User: Which surface does this nanobody cover on its target, the biotin carboxyl carrier protein of acetyl-CoA carboxylase from an Elusimicrobiota bacterium?

Target: MISLEELKKYIDFLSTTDIEELEIVSPDGEKILLKRRELLNIPAPTQETLNVKKETIEAKIEQQTEEKKEFIITSPMVGKFLLSVSQDHPPFIFVGMKVKQGQKVAIIETMRMFRDVVSQKNGVVKKILVEDGQFVEYKQPLIVLELEEEEKEKV

Starting nanobody: QVQLQESGGGLVQAGGSLRLSCAASGSTRNILQVDWDRQAPGKQRELVATIYSDGDTDYADSVKGRFTISRDNAKNTVYLQMNSLKPEDTAVYYCNALKRLSPNKAYNYWGQGTQVTVSS

Expert: It covers a target strand bearing Glu70, Phe71 and Ile72, plus loops bearing Lys121, Tyr138 and Lys139. All structures and binding effects here are computed, with no experimental test. Numbering is sequential along each chain. Every edit is to the binder, starting from the best design so far, the parent.

User: Are tyrosine 52 to aspartate and aspartate 58 to asparagine likely to harm binding?

Expert: No, they are likely beneficial, and this becomes the parent. In CDR2, Tyr52 lies against target Phe71 and Lys121, whereas Asp52 forms a salt bridge with that lysine. The binder shifts, and its Asp54 also pairs with target Lys69. Position 58 makes no lasting contact either way, so charge pairing plausibly explains the gain.

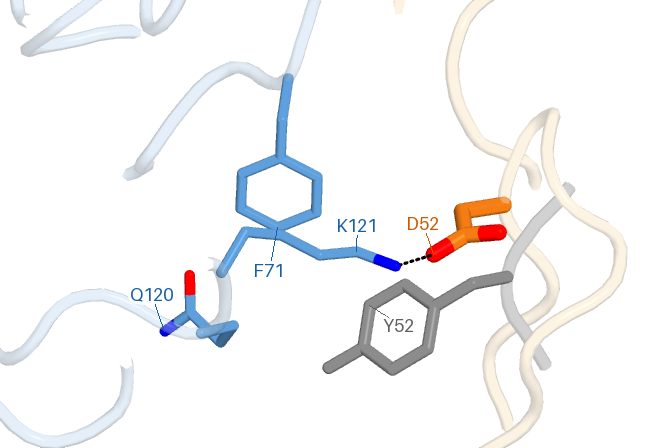
Tyrosine 52 to aspartate near target Phe71 and Lys121, with the old side chain gray, the new orange and target residues blue. Here and below, any dashes link polar atoms that lie close in one sampled model; the text follows the consensus of the predictions, so the two can differ.

User: Which way do asparagine 30 to arginine, aspartate 54 to isoleucine, leucine 98 to isoleucine and arginine 100 to proline push binding?

Expert: Downward, by prediction. Arg30 gains hydrogen bonds to target Glu62 and Thr65, and Ile98 keeps contact with target Ile72. But Ile54 cannot form salt bridges, and Pro100 abandons target Glu70 and Val144, losses that may outweigh the gains.

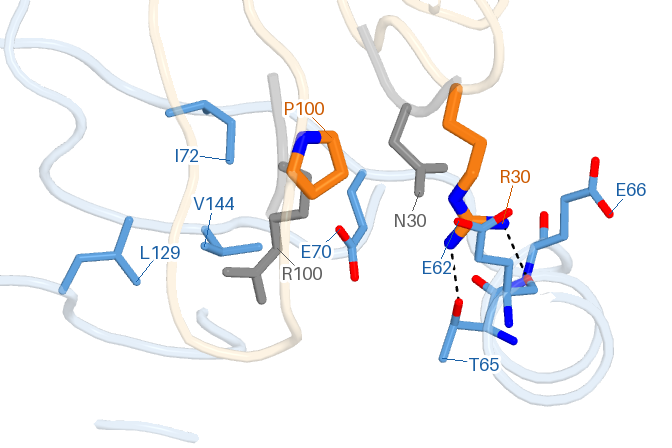
Asparagine 30 to arginine and arginine 100 to proline, with target Glu62, Thr65 and Glu70.

User: Would you expect weaker binding from leucine 32 to histidine, arginine 100 to asparagine, asparagine 104 to tryptophan and asparagine 108 to aspartate?

Expert: Yes, far weaker binding is expected. The parent's residues touch target Ile72, Glu70, Lys127 and Lys139, respectively. The variant has no reliable pose, so contacts cannot identify the cause.

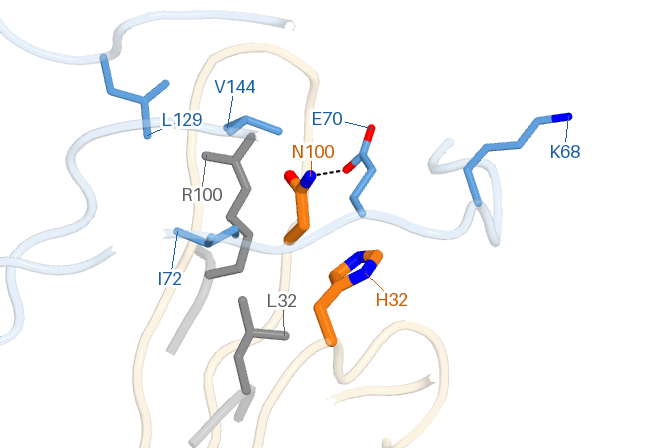
Arginine 100 to asparagine and leucine 32 to histidine, with target Glu70 and Ile72.

User: How do aspartate 54 to asparagine and arginine 100 to leucine change binding?

Expert: They are predicted to erode it severely. Both remove charges that pair with the target, at Lys69 and Lys121 for the aspartate and Glu70 for the arginine. Again, no trustworthy pose shows what replaces them.

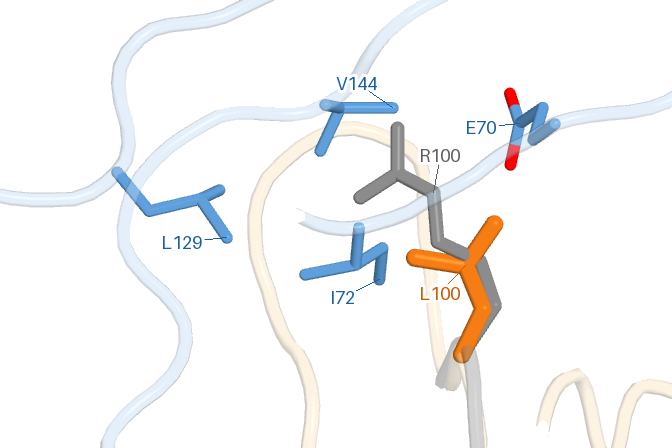
Arginine 100 to leucine, overlaid on the parent's pose, near target Glu70 and Val144.

User: Do leucine 32 to asparagine, serine 53 to glutamate, aspartate 54 to asparagine and asparagine 104 to aspartate weaken or strengthen the association?

Expert: They strengthen the modeled association, giving a new parent. Asp104 turns a hydrogen bond with target Lys127 into a salt bridge. Glu53 bonds to the target's Glu70 backbone, Asn54 to its Lys69, and Asn32 still touches its Ile72. As the pose shifts, binder Gln33 settles against target Phe71 and Ile72, bonding to the latter's backbone. No single edit can take credit, but Asn54 is evidently tolerable here.

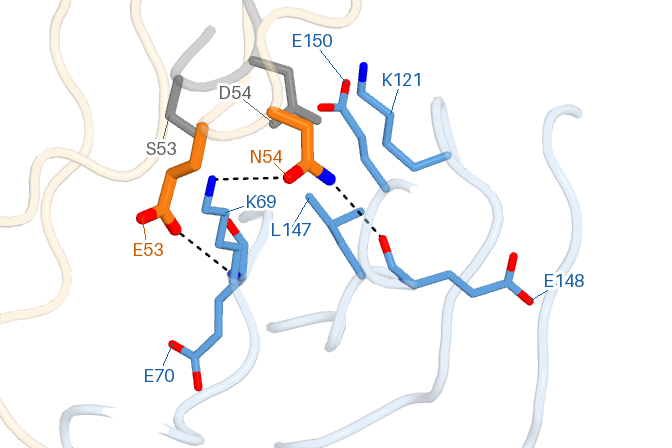
Aspartate 54 to asparagine and serine 53 to glutamate, near target Lys69 and Glu70.

User: Would aspartate 35 to methionine, threonine 57 to serine, asparagine 58 to tyrosine and aspartate 104 to asparagine make it bind differently?

Expert: Yes, much more weakly in the prediction. Salt bridges to target Lys139 and Lys127 disappear, as do the hydrogen bonds Asn58 now makes to target Gln120 and Lys121. The binder moves, and none of the new residues holds a contact.

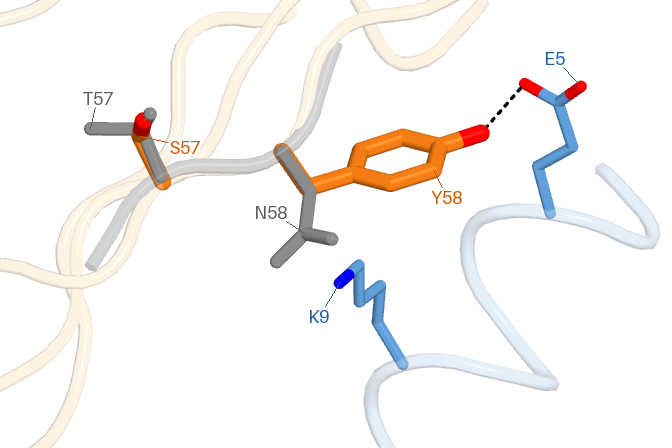
Asparagine 58 to tyrosine and threonine 57 to serine, with the parent overlaid on the new pose and target Glu5 and Lys9 shown.

User: Are asparagine 32 to leucine and aspartate 104 to threonine likely to hurt?

Expert: Yes, likely a great deal. Leu32 still meets target Ile72, but neutral Thr104 only grazes target Lys127. Binder Gln33 also loses its hold on the strand, so either loss could matter.

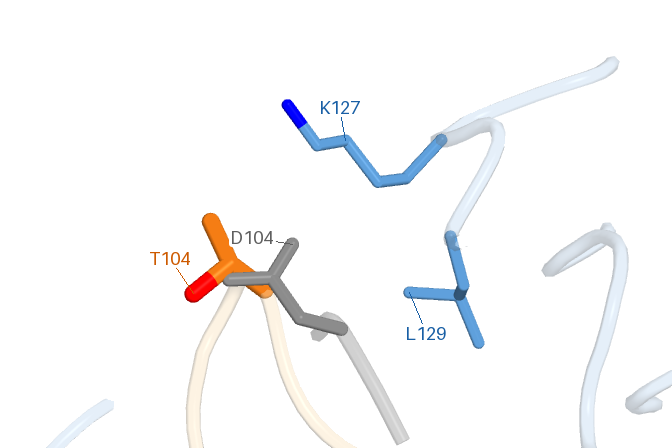
Aspartate 104 to threonine beside target Lys127 and Leu129.

User: Where do glutamine 33 to asparagine and glutamate 53 to serine send binding?

Expert: Sharply downward in the model. The shorter Asn33 keeps the backbone bond to target Ile72 but no longer packs against that residue. Ser53 loses the bond to the target's Glu70 backbone.

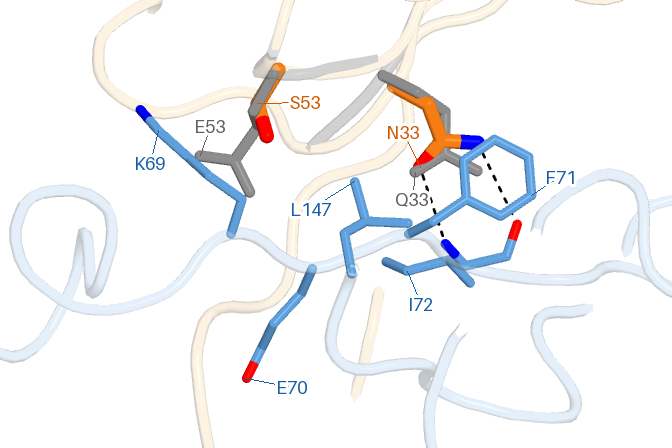
Glutamine 33 to asparagine and glutamate 53 to serine, with the parent overlaid on the new pose, along target Glu70, Phe71 and Ile72.

User: Should I anticipate weaker binding with asparagine 32 to threonine, glutamate 53 to serine, arginine 100 to leucine and tyrosine 107 to leucine?

Expert: No, better binding is anticipated, and this becomes the parent. Thr32 touches target Glu70 as well as Ile72. Leu100 gives up a salt bridge but keeps packing against target Glu70 and Val144, with no positive charge near target Lys126. Ser53 and Leu107 only brush the surface, while binder Lys99 gains a salt bridge to target Asp18. Leu100 and Ser53 both appear in earlier setbacks, so context seems to matter.

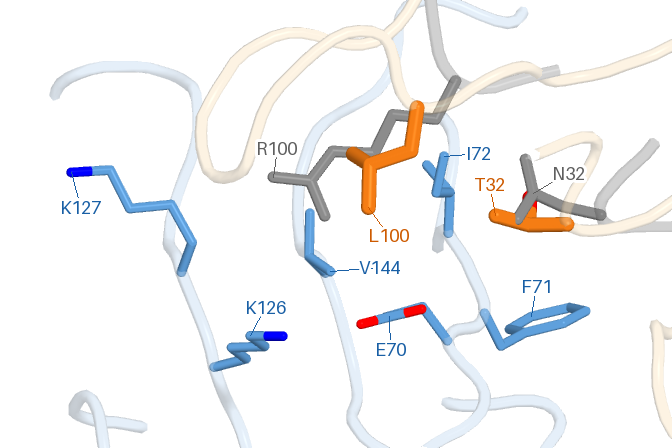
Arginine 100 to leucine and asparagine 32 to threonine, near target Glu70, Ile72 and Val144.

User: What do asparagine 58 to threonine, asparagine 96 to glutamine, leucine 98 to glutamine and asparagine 108 to alanine do?

Expert: They erode predicted binding. Both glutamines bond to target Lys139, but Ala108 loses its backbone bond there, and Thr58 loses those to target Gln120 and Lys121. Binder Leu47 also releases target Tyr138. The new bonds apparently fail to compensate.

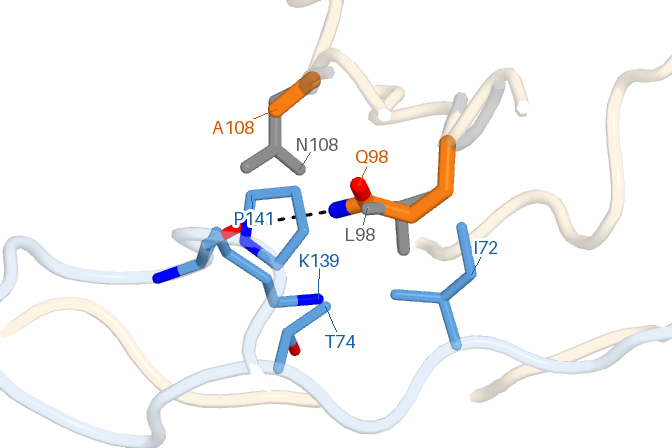
Leucine 98 to glutamine and asparagine 108 to alanine, with the parent overlaid on the new pose, near target Ile72 and Lys139.

User: Do aspartate 56 to glutamate and leucine 100 to tryptophan loosen or tighten the association?

Expert: They loosen it greatly, as modeled. Glu56 reaches target Lys152, and Trp100 bonds to target Glu70. However, the pose shifts, and binder Thr32, Leu98 and Lys99 each lose a contact. The bulky ring may be displacing its neighbors.

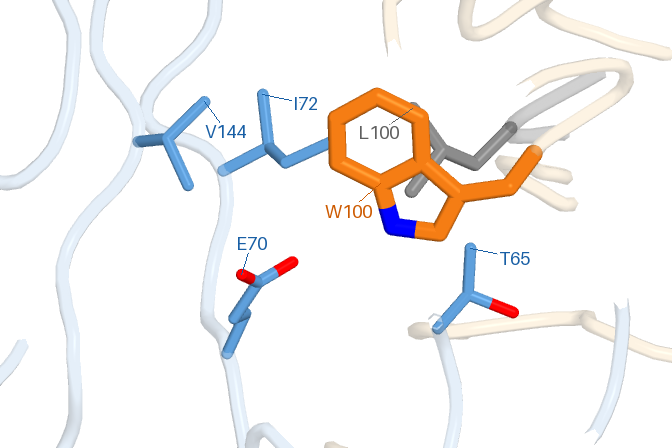
Leucine 100 to tryptophan among target Thr65, Glu70, Ile72 and Val144.

User: Would binding differ with aspartate 35 to phenylalanine, serine 53 to arginine, leucine 101 to serine and leucine 107 to asparagine?

Expert: Yes, it is predicted to be weaker. Arg53 pairs with target Glu70, but Phe35 meets target Lys139 without a salt bridge. Ser101 leaves target Asp18, Asn107 makes no lasting contact, and binder Asn58 loses its hydrogen bonds.

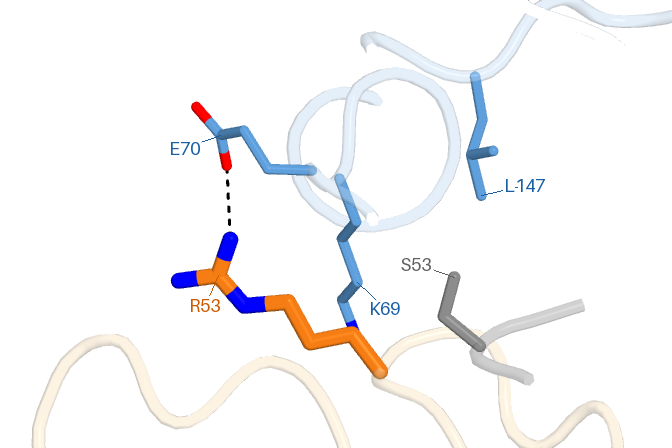
Serine 53 to arginine near target Lys69 and Glu70.

User: Are leucine 98 to asparagine, aspartate 104 to serine, lysine 105 to asparagine and leucine 107 to phenylalanine likely to be harmful?

Expert: Yes, likely very harmful. Asn98 only skims target Ile72 and Thr74, where leucine's nonpolar side chain packs. Ser104 retreats from target Lys127, Asn105 leaves target Thr16, and Phe107 finds no partner, suggesting a broad loosening of CDR3.

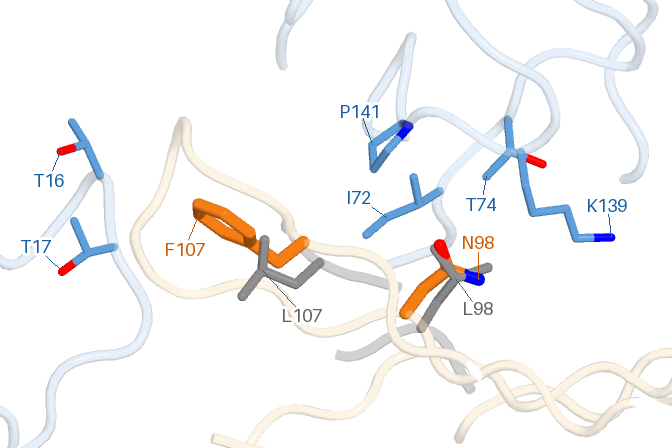
Leucine 98 to asparagine and leucine 107 to phenylalanine, with target Thr16, Ile72 and Thr74.

User: In which direction do arginine 29 to glutamate and aspartate 52 to glutamate move binding?

Expert: Steeply downward, by prediction. The charge reversal at 29 breaks a salt bridge with target Glu20. Glu52 keeps aspartate's contacts, but its extra length may contribute to a shift that pulls binder Asn58 off target Gln120 and Lys121.

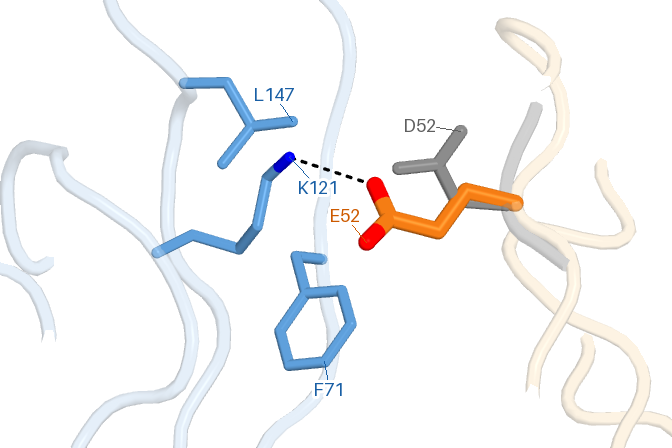
Aspartate 52 to glutamate, with the parent overlaid on the new pose, near target Phe71 and Lys121.

User: Would you expect poorer binding from serine 27 to tyrosine, asparagine 30 to histidine, aspartate 52 to isoleucine and leucine 101 to lysine?

Expert: Yes, poorer binding is expected. Ile52 still lies against target Phe71 and Lys121 but cannot pair with the lysine's charge. Tyr27 and His30 lose already faint contacts, and neither Lys101 nor binder Lys99 holds target Asp18.

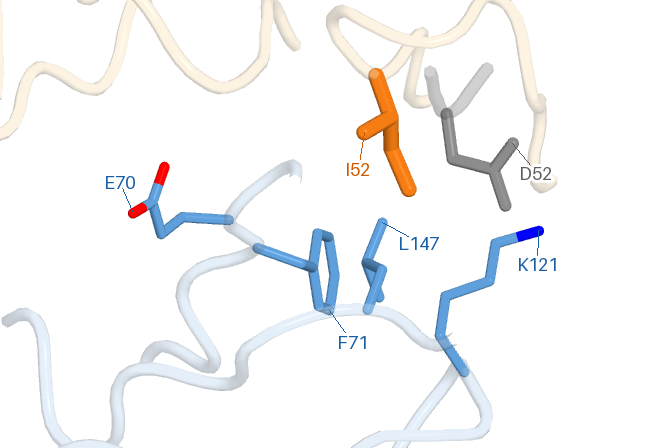
Aspartate 52 to isoleucine near target Phe71 and Lys121.

User: Which design is best overall?

Expert: The ninth, predicted to bind far better than the start, with a confidently modeled interface.

Final nanobody: QVQLQESGGGLVQAGGSLRLSCAASGSTRNITQVDWDRQAPGKQRELVATIDSNGDTNYADSVKGRFTISRDNAKNTVYLQMNSLKPEDTAVYYCNALKLLSPDKALNYWGQGTQVTVSS

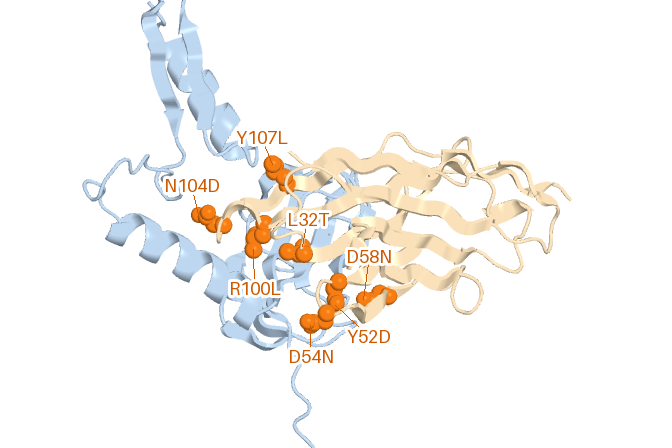
The final complex, with the target pale blue, the binder pale orange and side chains that differ from the start as orange spheres.

User: What does this target want from a binder?

Expert: The predictions favor aspartates facing its lysines: binder Asp35 and Asp37 at Lys139, Asp52 at Lys121, and Asp104 at Lys127. Binder Arg29 and Lys99 complement target Glu20 and Asp18. Around target Ile72 and Val144, they favor moderately sized packing residues, the binder's Thr32, Leu98 and Leu100. Binder Gln33, Asn58 and Asn108 supply hydrogen bonds to the target backbone, and the framework holds target Tyr138.

Although no edit is tested alone, the predictions argue against neutralizing those aspartates, reversing the charge at 29, shortening Gln33, making 98 polar, or placing proline or tryptophan at 100. They also disfavor new contacts that come at the cost of established ones.